The starting design is a 65-residue minibinder of three helices, set against a bacteriophage protein from Hyphomicrobiales.

Target sequence: MALSTFETYRQGILGLPMSSIWRGHGSAIFLELGQLHPVRRRDGSSGSLTGDYTVMLEWSWRIENRTSILGGSWSDEEGWDTLFKSLMGQTVQDISVFGRLPELSLALSGEKYVVSFMTAEGQPAWSILRRTGSDDQSPSLSVADGKIVADQ

Starting binder sequence: MKENELRFKFNRVLALNGGFNPDDAKENLREAYEEVKDEIPDKELLEEVFEEFMEDAEEREKEQQ

In silico complex, binder last:
């Protein structure tokens, strides 16, 4: 079930633009894919702009081209804004998983890849949040015990 | 619960509730705290991580001003 949900979300993500990247606490980053809309808060007010899908990567990630690492969570933070700007407007060519536990790779039209690459225990490497529709009850995807899981 | 797992939970709940927008980041963090607090038995850890997030929000708010 969670694996088929991943394929469903993958199909919805293909072709969407990278519309925004923002930082959570620490080195966590959130990739807002598709058309931006205000999130609805619990009290009914409007929050920050988010895409049709949000991909969350925790504190260990990197951005690659075909042959090298361009930067990542362990890079000097002063370079992050330039790196993120280089991804804006690119469209998603693929989103896939790799490895046994698994990690996530997001391939973009400019031959850039945003990759989760965790180096420590204790938390999921990535999550996918779906925000389409008037009722945001779609499960989020993440990883637990070496497999993709859905969390409502 | 490990500290990094708790940070993941906070970040995820922030994403669902409006993110680190400087205009309302502290309110978003309080909502995130309320959503996770009952899942976290180690209350000392919960408060420590929450304070880290609040300090980050305060720093971002100052930079906006």
């Amino acid at each position: 079930m969670a694996l088929s949900t991943f394929e469903t979300y993958r199909q919805g993500i293909l072709g969407l633009p990278m519309s925004s990247i923002w930082r959570g606490h620490g080195s966590a980053i959130f990739l807002e894919l598709g058309q931006l809309h205000p999130v609805r808060r619990r009290d009914g007010s409007s929050g920050s702009l988010t895409g049709d899908y949000t991909v969350m990567l925790e504190w260990s990630w990197r951005i690659e081209n075909r042959t090298s690492i361009l930067g990542g969570s362990w890079s000097d933070e002063e370079g992050w804004d330039t790196l993120f700007k280089s991804l804006m407007g690119q469209t998603v060519q693929d989103i896939s998983v790799f490895g046994r536990l698994p990690e996530l790779s997001l391939a973009l039209s400019g031959e850039k890849y945003v990759v989760s690459f965790m180096t420590a225990e204790g938390q999921p490497a990535w999550s996918i949040l779906r925000r389409t529709g008037s009722d945001d009850q779609s499960p989020s995807l993440s990883v637990a015990d070496g497999k993709i899981v859905a969390d409502q | 619960m490990k500290e990094n797992e708790l940070r993941f939970k906070f970040n995820r709940v922030l994403a669902l509730n409006g993110g680190f927008n400087p205009d309302d980041a502290k309110e978003n963090l309080r909502e995130a705290y309320e959503e996770v607090k009952d899942e976290i038995p180690d209350k000392e850890l919960l408060e420590e991580v929450f304070e880290e997030f609040m300090e980050d929000a305060e720093e971002r708010e100052k930079e906006q001003q």

The binder's first helix lies across the target's strands, with Phe8 against target Met56 and Glu58, and Arg12 reaching target Ser140 and Asp151. The following loop passes target Ser48, the second helix faces target Arg41 and Arg42, and the third meets target Arg23 to His25. All structures and changes in binding described here are computed, not measured. Each step mutates the template, meaning the best design so far, and is judged against it.

The first step changes aspartate 56 to glutamate in the third helix, and the predicted verdict is essentially unchanged binding. Either acid rests against target His25 and hydrogen-bonds to it. The longer glutamate also reaches the backbone of target Gly26, to no evident benefit, and the template keeps aspartate.

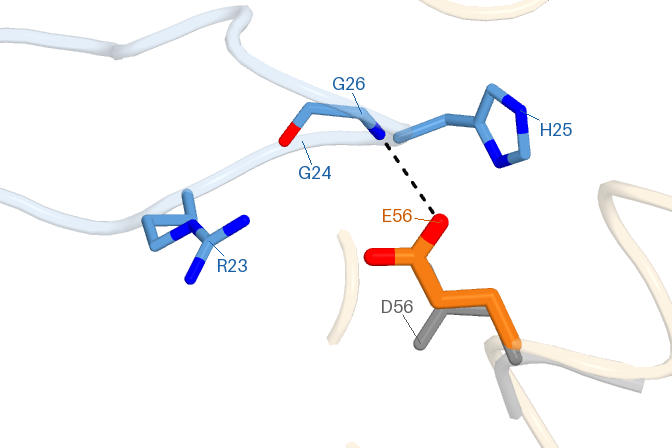
Aspartate 56 to glutamate beside target His25 and Gly26, with the old side chain gray, the new one orange and target residues blue. These views use one predicted model apiece and draw its polar contacts as dashes; the text follows the consensus of the predictions, so the two can differ.

For glutamate 52 to aspartate, in the same helix, the computed affinity shows no real departure from the template. Both side chains only graze target His25, so shortening the acid probably costs little. The mutation is not kept.

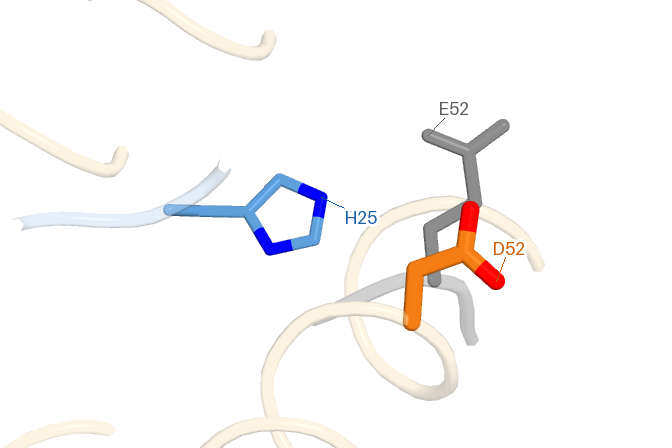
Glutamate 52 to aspartate near target His25.

Carrying phenylalanine 20 to aspartate, the binder is predicted to bind better than the template. This loop residue gives up its contact with target Gly24 and His25, settles against Trp22 and hydrogen-bonds through its backbone to Ser48. A small polar residue may let the loop sit more comfortably, although contacts also shift along the first helix. Asp20 is carried forward.

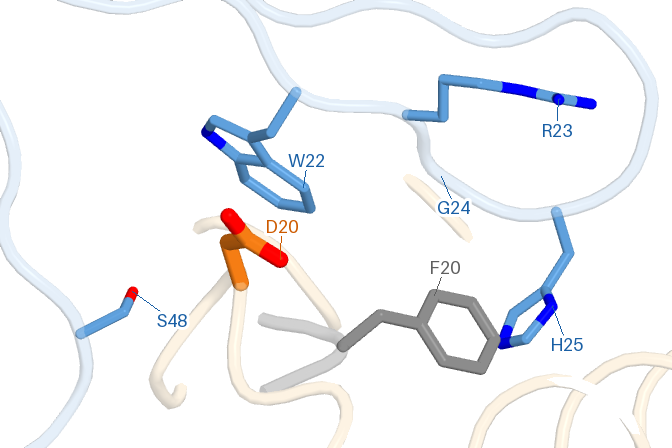
Phenylalanine 20 to aspartate among target Trp22, Gly24, His25 and Ser48.

After lysine 9 to alanine together with aspartate 20 to phenylalanine, predicted binding is reduced. The model cannot place this binder reliably, so its contacts are unknown. Lys9, in the first helix, has no stable target partner in the template, whereas the reversal removes the loop residue that meets target Trp22 and Ser48. Losing Asp20 is a plausible cause, but the alanine may contribute, and both are discarded.

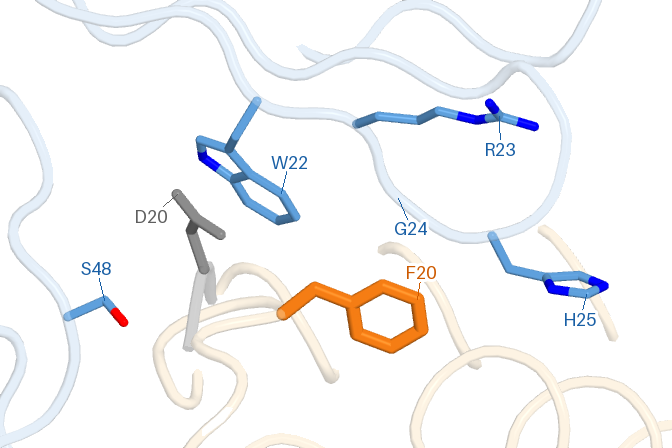
Aspartate 20 to phenylalanine near target Trp22, His25 and Ser48.

With arginine 12 to lysine, the binder is expected to hold the target more firmly. Both residues lie against target Met56, hydrogen-bond to Ser140 and form a salt bridge with Asp151, so these contacts do not explain the gain. Elsewhere, binder Asn21 gains a backbone hydrogen bond to target Ser48, and binder Asp24 pairs with target Arg41. Lys12 enters the template.

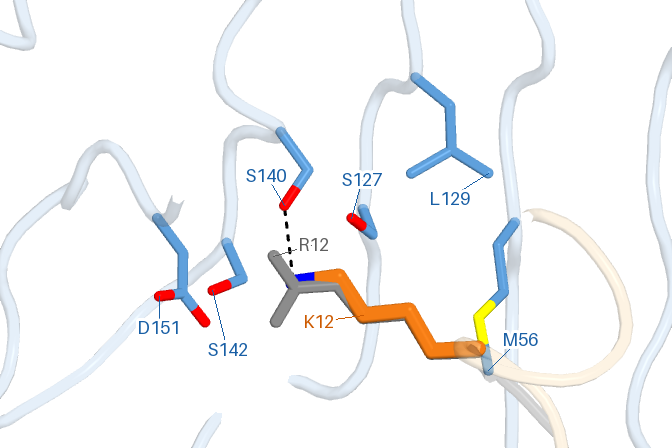
Arginine 12 to lysine among target Met56, Ser140 and Asp151.

The predicted verdict on phenylalanine 8 to methionine with leucine 14 to tyrosine, both in the first helix, is greatly reduced binding. Phe8 sits among target Met56, Glu58, Ala125, Trp126 and Ser142; methionine loses Ala125 and Ser142 while picking up Pro124. Leu14 brushes target Trp22, and tyrosine finds no lasting partner. A flexible chain may fill the Phe8 site less well than a flat ring, but the mutations are not separated, and neither is kept.

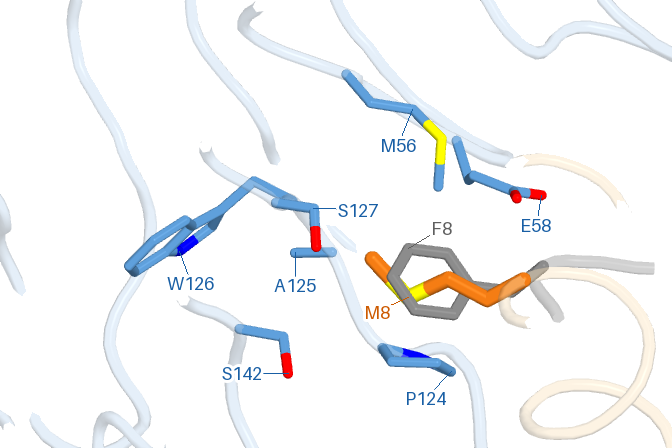
Phenylalanine 8 to methionine among target Met56, Glu58, Pro124, Ala125, Trp126 and Ser142.

For arginine 60 to leucine, in the third helix, the computed affinity declines. Arginine donates a hydrogen bond to the backbone of target Arg23, which the shorter, nonpolar side chain cannot do. Leucine makes no consistent contact in exchange, and the template retains arginine.

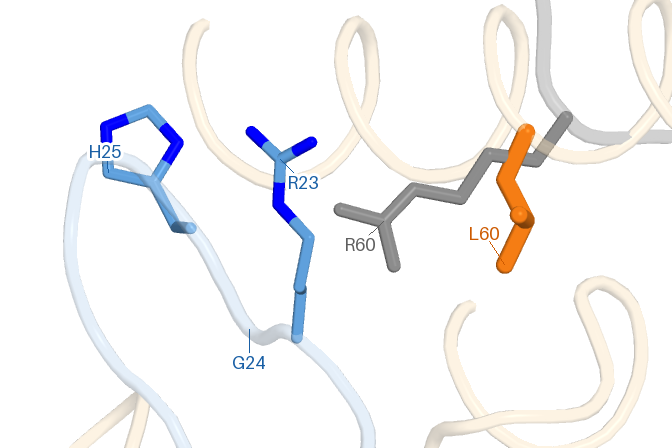
Arginine 60 to leucine beside target Arg23, Gly24 and His25.

Carrying asparagine 4 to tyrosine and leucine 16 to glutamate, at opposite ends of the first helix, the binder is predicted to bind much like the template. Tyrosine preserves the contact with target Trp59 and adds Gly122. Glutamate stays against target Leu129, as leucine does, and gains a backbone hydrogen bond to Arg131. Both positions may be tolerant, or the effects may cancel; the template is unchanged.

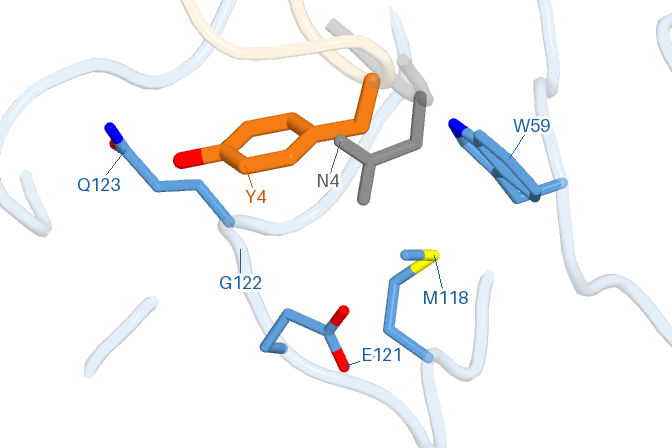
Asparagine 4 to tyrosine near target Trp59 and Gly122.

Modelled binding after lysine 2 to phenylalanine and alanine 15 to leucine is weaker. Near the binder's amino terminus, Phe2 only skims target Glu121, where lysine has no regular partner. Leu15 keeps alanine's contacts with target Phe30, Leu129 and Arg131 and adds Thr54 and Met56, but binder Phe8 loses target Ala125 and Trp126. The added bulk may displace the first helix, though the pairing leaves this unproven. Neither mutation is adopted.

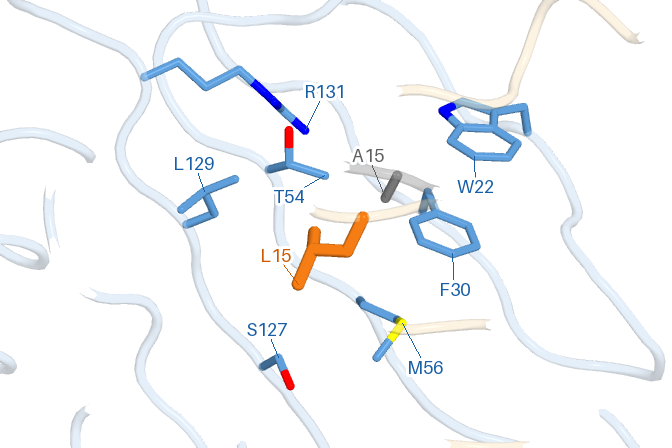
Alanine 15 to leucine among target Phe30, Thr54, Met56, Leu129 and Arg131.

With lysine 12 to phenylalanine, the binder is expected to hold the target less firmly. The ring touches target Met56, Ser127, Leu129 and Ser140, but forfeits the hydrogen bond to Ser140 and the salt bridge with Asp151. Broader packing apparently cannot replace these polar interactions, and lysine stays.

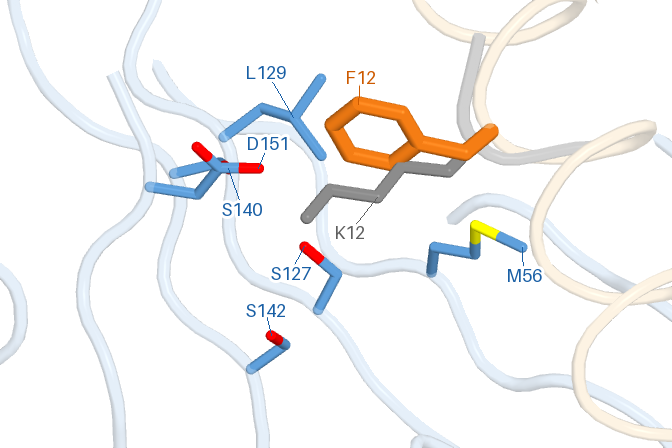
Lysine 12 to phenylalanine among target Met56, Ser127, Leu129, Ser140 and Asp151.

The predicted verdict on arginine 60 to phenylalanine is reduced binding. The ring leans on target Gly24 but cannot make the hydrogen bond to the Arg23 backbone. Together with the leucine result, this suggests that the position needs a long hydrogen-bond donor, and Arg60 remains.

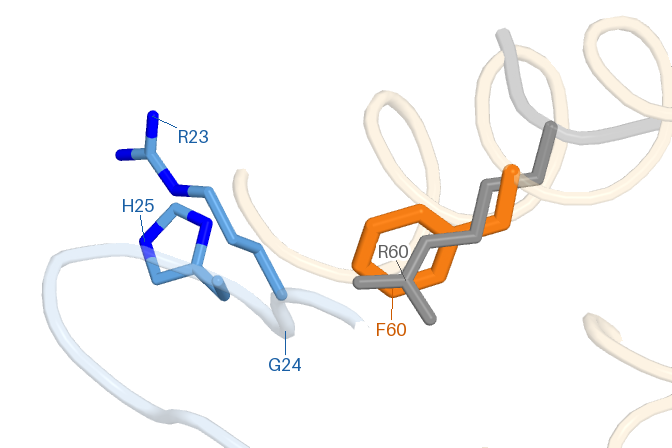
Arginine 60 to phenylalanine near target Arg23 and Gly24, with the old binder laid onto the new pose.

For phenylalanine 8 to glutamine with asparagine 11 to tyrosine, the computed affinity falls far below that of the template. No dependable pose emerges. In the template, Asn11 fits against target Ala28, Phe30 and Met56 and hydrogen-bonds to the His25 backbone, one helical turn from Phe8. Tyrosine may be too large for that space, and glutamine removes the neighbouring aromatic ring. Either could be responsible, and both are dropped.

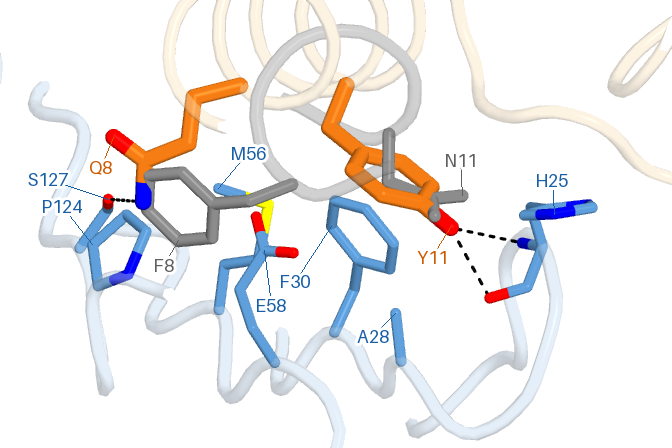
Asparagine 11 to tyrosine and phenylalanine 8 to glutamine near target His25, Ala28, Phe30, Met56 and Glu58.

Carrying asparagine 11 to aspartate, the binder is predicted to bind worse than the template. Aspartate has much the same shape but lacks the amide donor, and the hydrogen bond to the target His25 backbone disappears, along with the Ala28 contact. It also brings a negative charge close to target Glu58. Both effects probably count against it, and asparagine is retained.

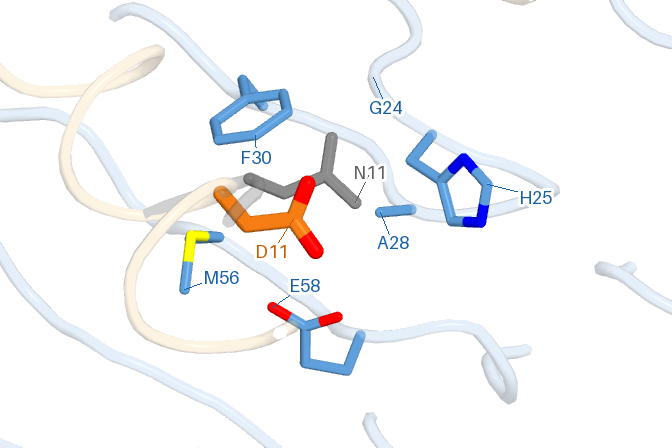
Asparagine 11 to aspartate among target His25, Ala28, Phe30, Met56 and Glu58.

Predicted binding after glutamate 35 to arginine, in the second helix, is reduced. The glutamate has no persistent contact in the current template, but arginine places a positive charge near target Arg42. Repulsion is the likely cost, and the mutation is set aside.

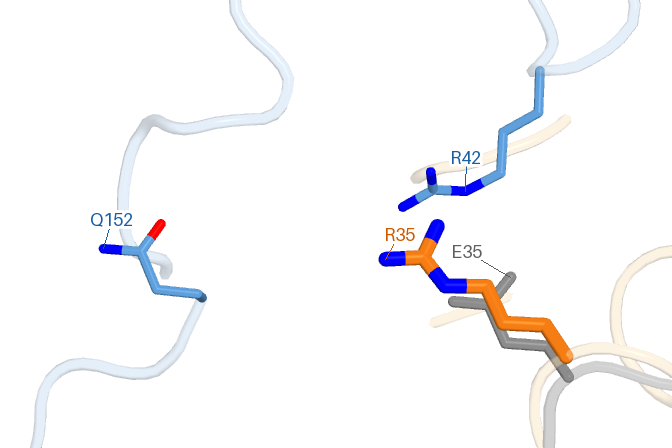
Glutamate 35 to arginine near target Arg42.

With arginine 7 to tyrosine and glycine 19 to proline, the binder is expected to hold the target far more firmly. In the first helix, Arg7 lies along target Trp59, whereas tyrosine meets His25. In the loop, glycine scarcely reaches target Trp22 and Ser48, whereas proline rests against both and may stiffen the backbone. Binder Leu14 also comes into contact with target Gly24. The gain cannot be divided between the mutations, and both join the template.

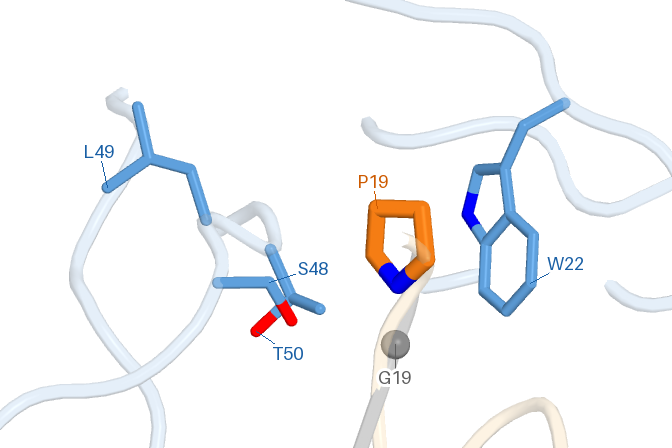
Glycine 19 to proline beside target Trp22 and Ser48.

The predicted verdict on asparagine 28 to aspartate with alanine 32 to lysine, both in the second helix, is improved binding. The hydrogen bond from Asn28 to target Arg42 becomes a salt bridge, while neither alanine nor lysine at position 32 engages the target steadily. Charge pairing is the more obvious explanation, although an indirect effect of lysine on the helix is possible. Both are carried forward.

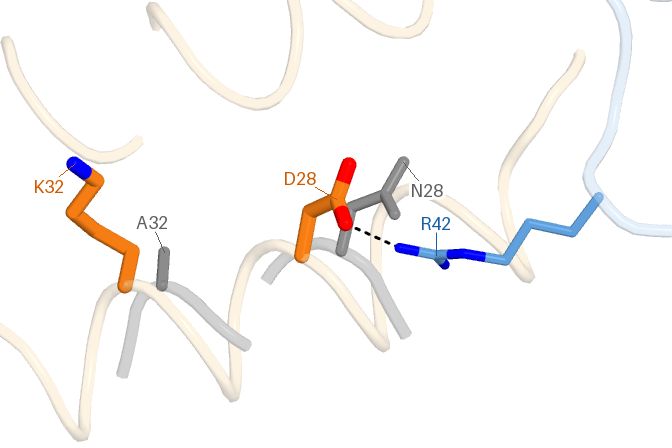
Asparagine 28 to aspartate and alanine 32 to lysine, shown with target Arg42.

For methionine 54 to isoleucine, in the third helix, the computed affinity stays about level with the template. Neither hydrophobic side chain makes sustained contact with the target, which fits the lack of effect. Methionine is kept.

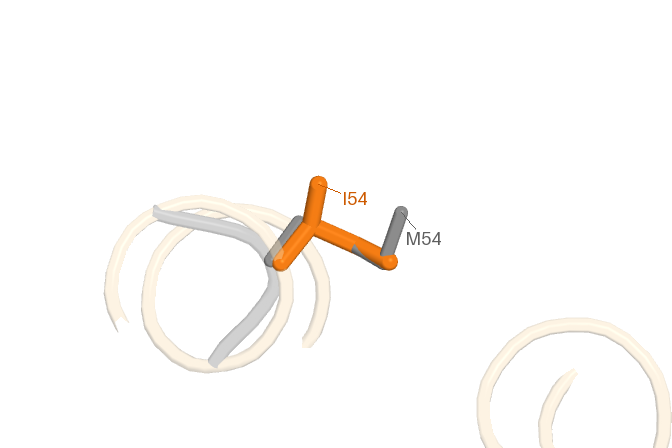
Methionine 54 to isoleucine, with no target residue close enough to be drawn.

The best design overall therefore differs from the start by Tyr7, Lys12, Pro19, Asp20, Asp28 and Lys32. It is predicted to bind far better, through a confidently modelled interface.

Final binder sequence: MKENELYFKFNKVLALNGPDNPDDAKEDLREKYEEVKDEIPDKELLEEVFEEFMEDAEEREKEQQ

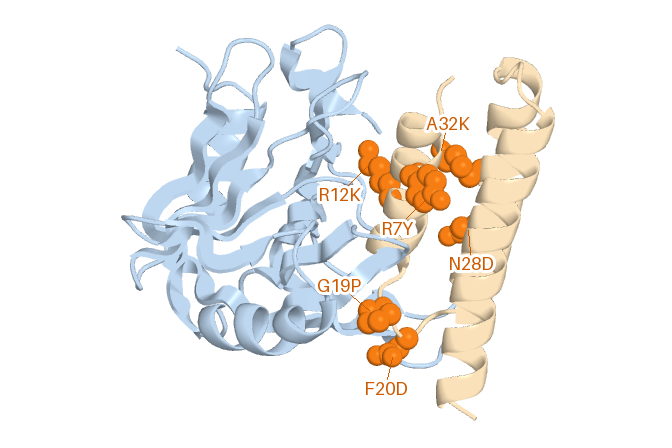
The final complex, with the target pale blue, the binder pale orange and side chains that differ from the start as orange spheres.

For this target, the predictions favor a closely fitted first helix. It carries Phe8 against target Met56 and Trp126, a neutral amide at position 11 for the target His25 backbone, and a positive charge at position 12, preferably lysine, for target Ser140 and Asp151. An acid at 11 and an aromatic ring at 12 are disfavored. Keeping Phe8 and a small residue at 15 also seems prudent, though their replacements are tested only alongside other mutations.

In the loop, the predictions favor aspartate over phenylalanine at position 20, where the final backbone bonds to target Arg41 and Ser48. They also favor the combination of Pro19, on target Trp22, with Tyr7, on target His25 and Trp59. The second helix is best kept acidic where it faces target Arg42, as at Asp24 and Asp28, and free of arginine at 35. On the third helix, either acid serves at 52 and 56 beside target His25, while position 60 favors arginine over hydrophobic residues for bonding to the backbone of target Arg23 and Gly24. Above all, the predictions discourage trading these polar interactions for extra hydrophobic contact.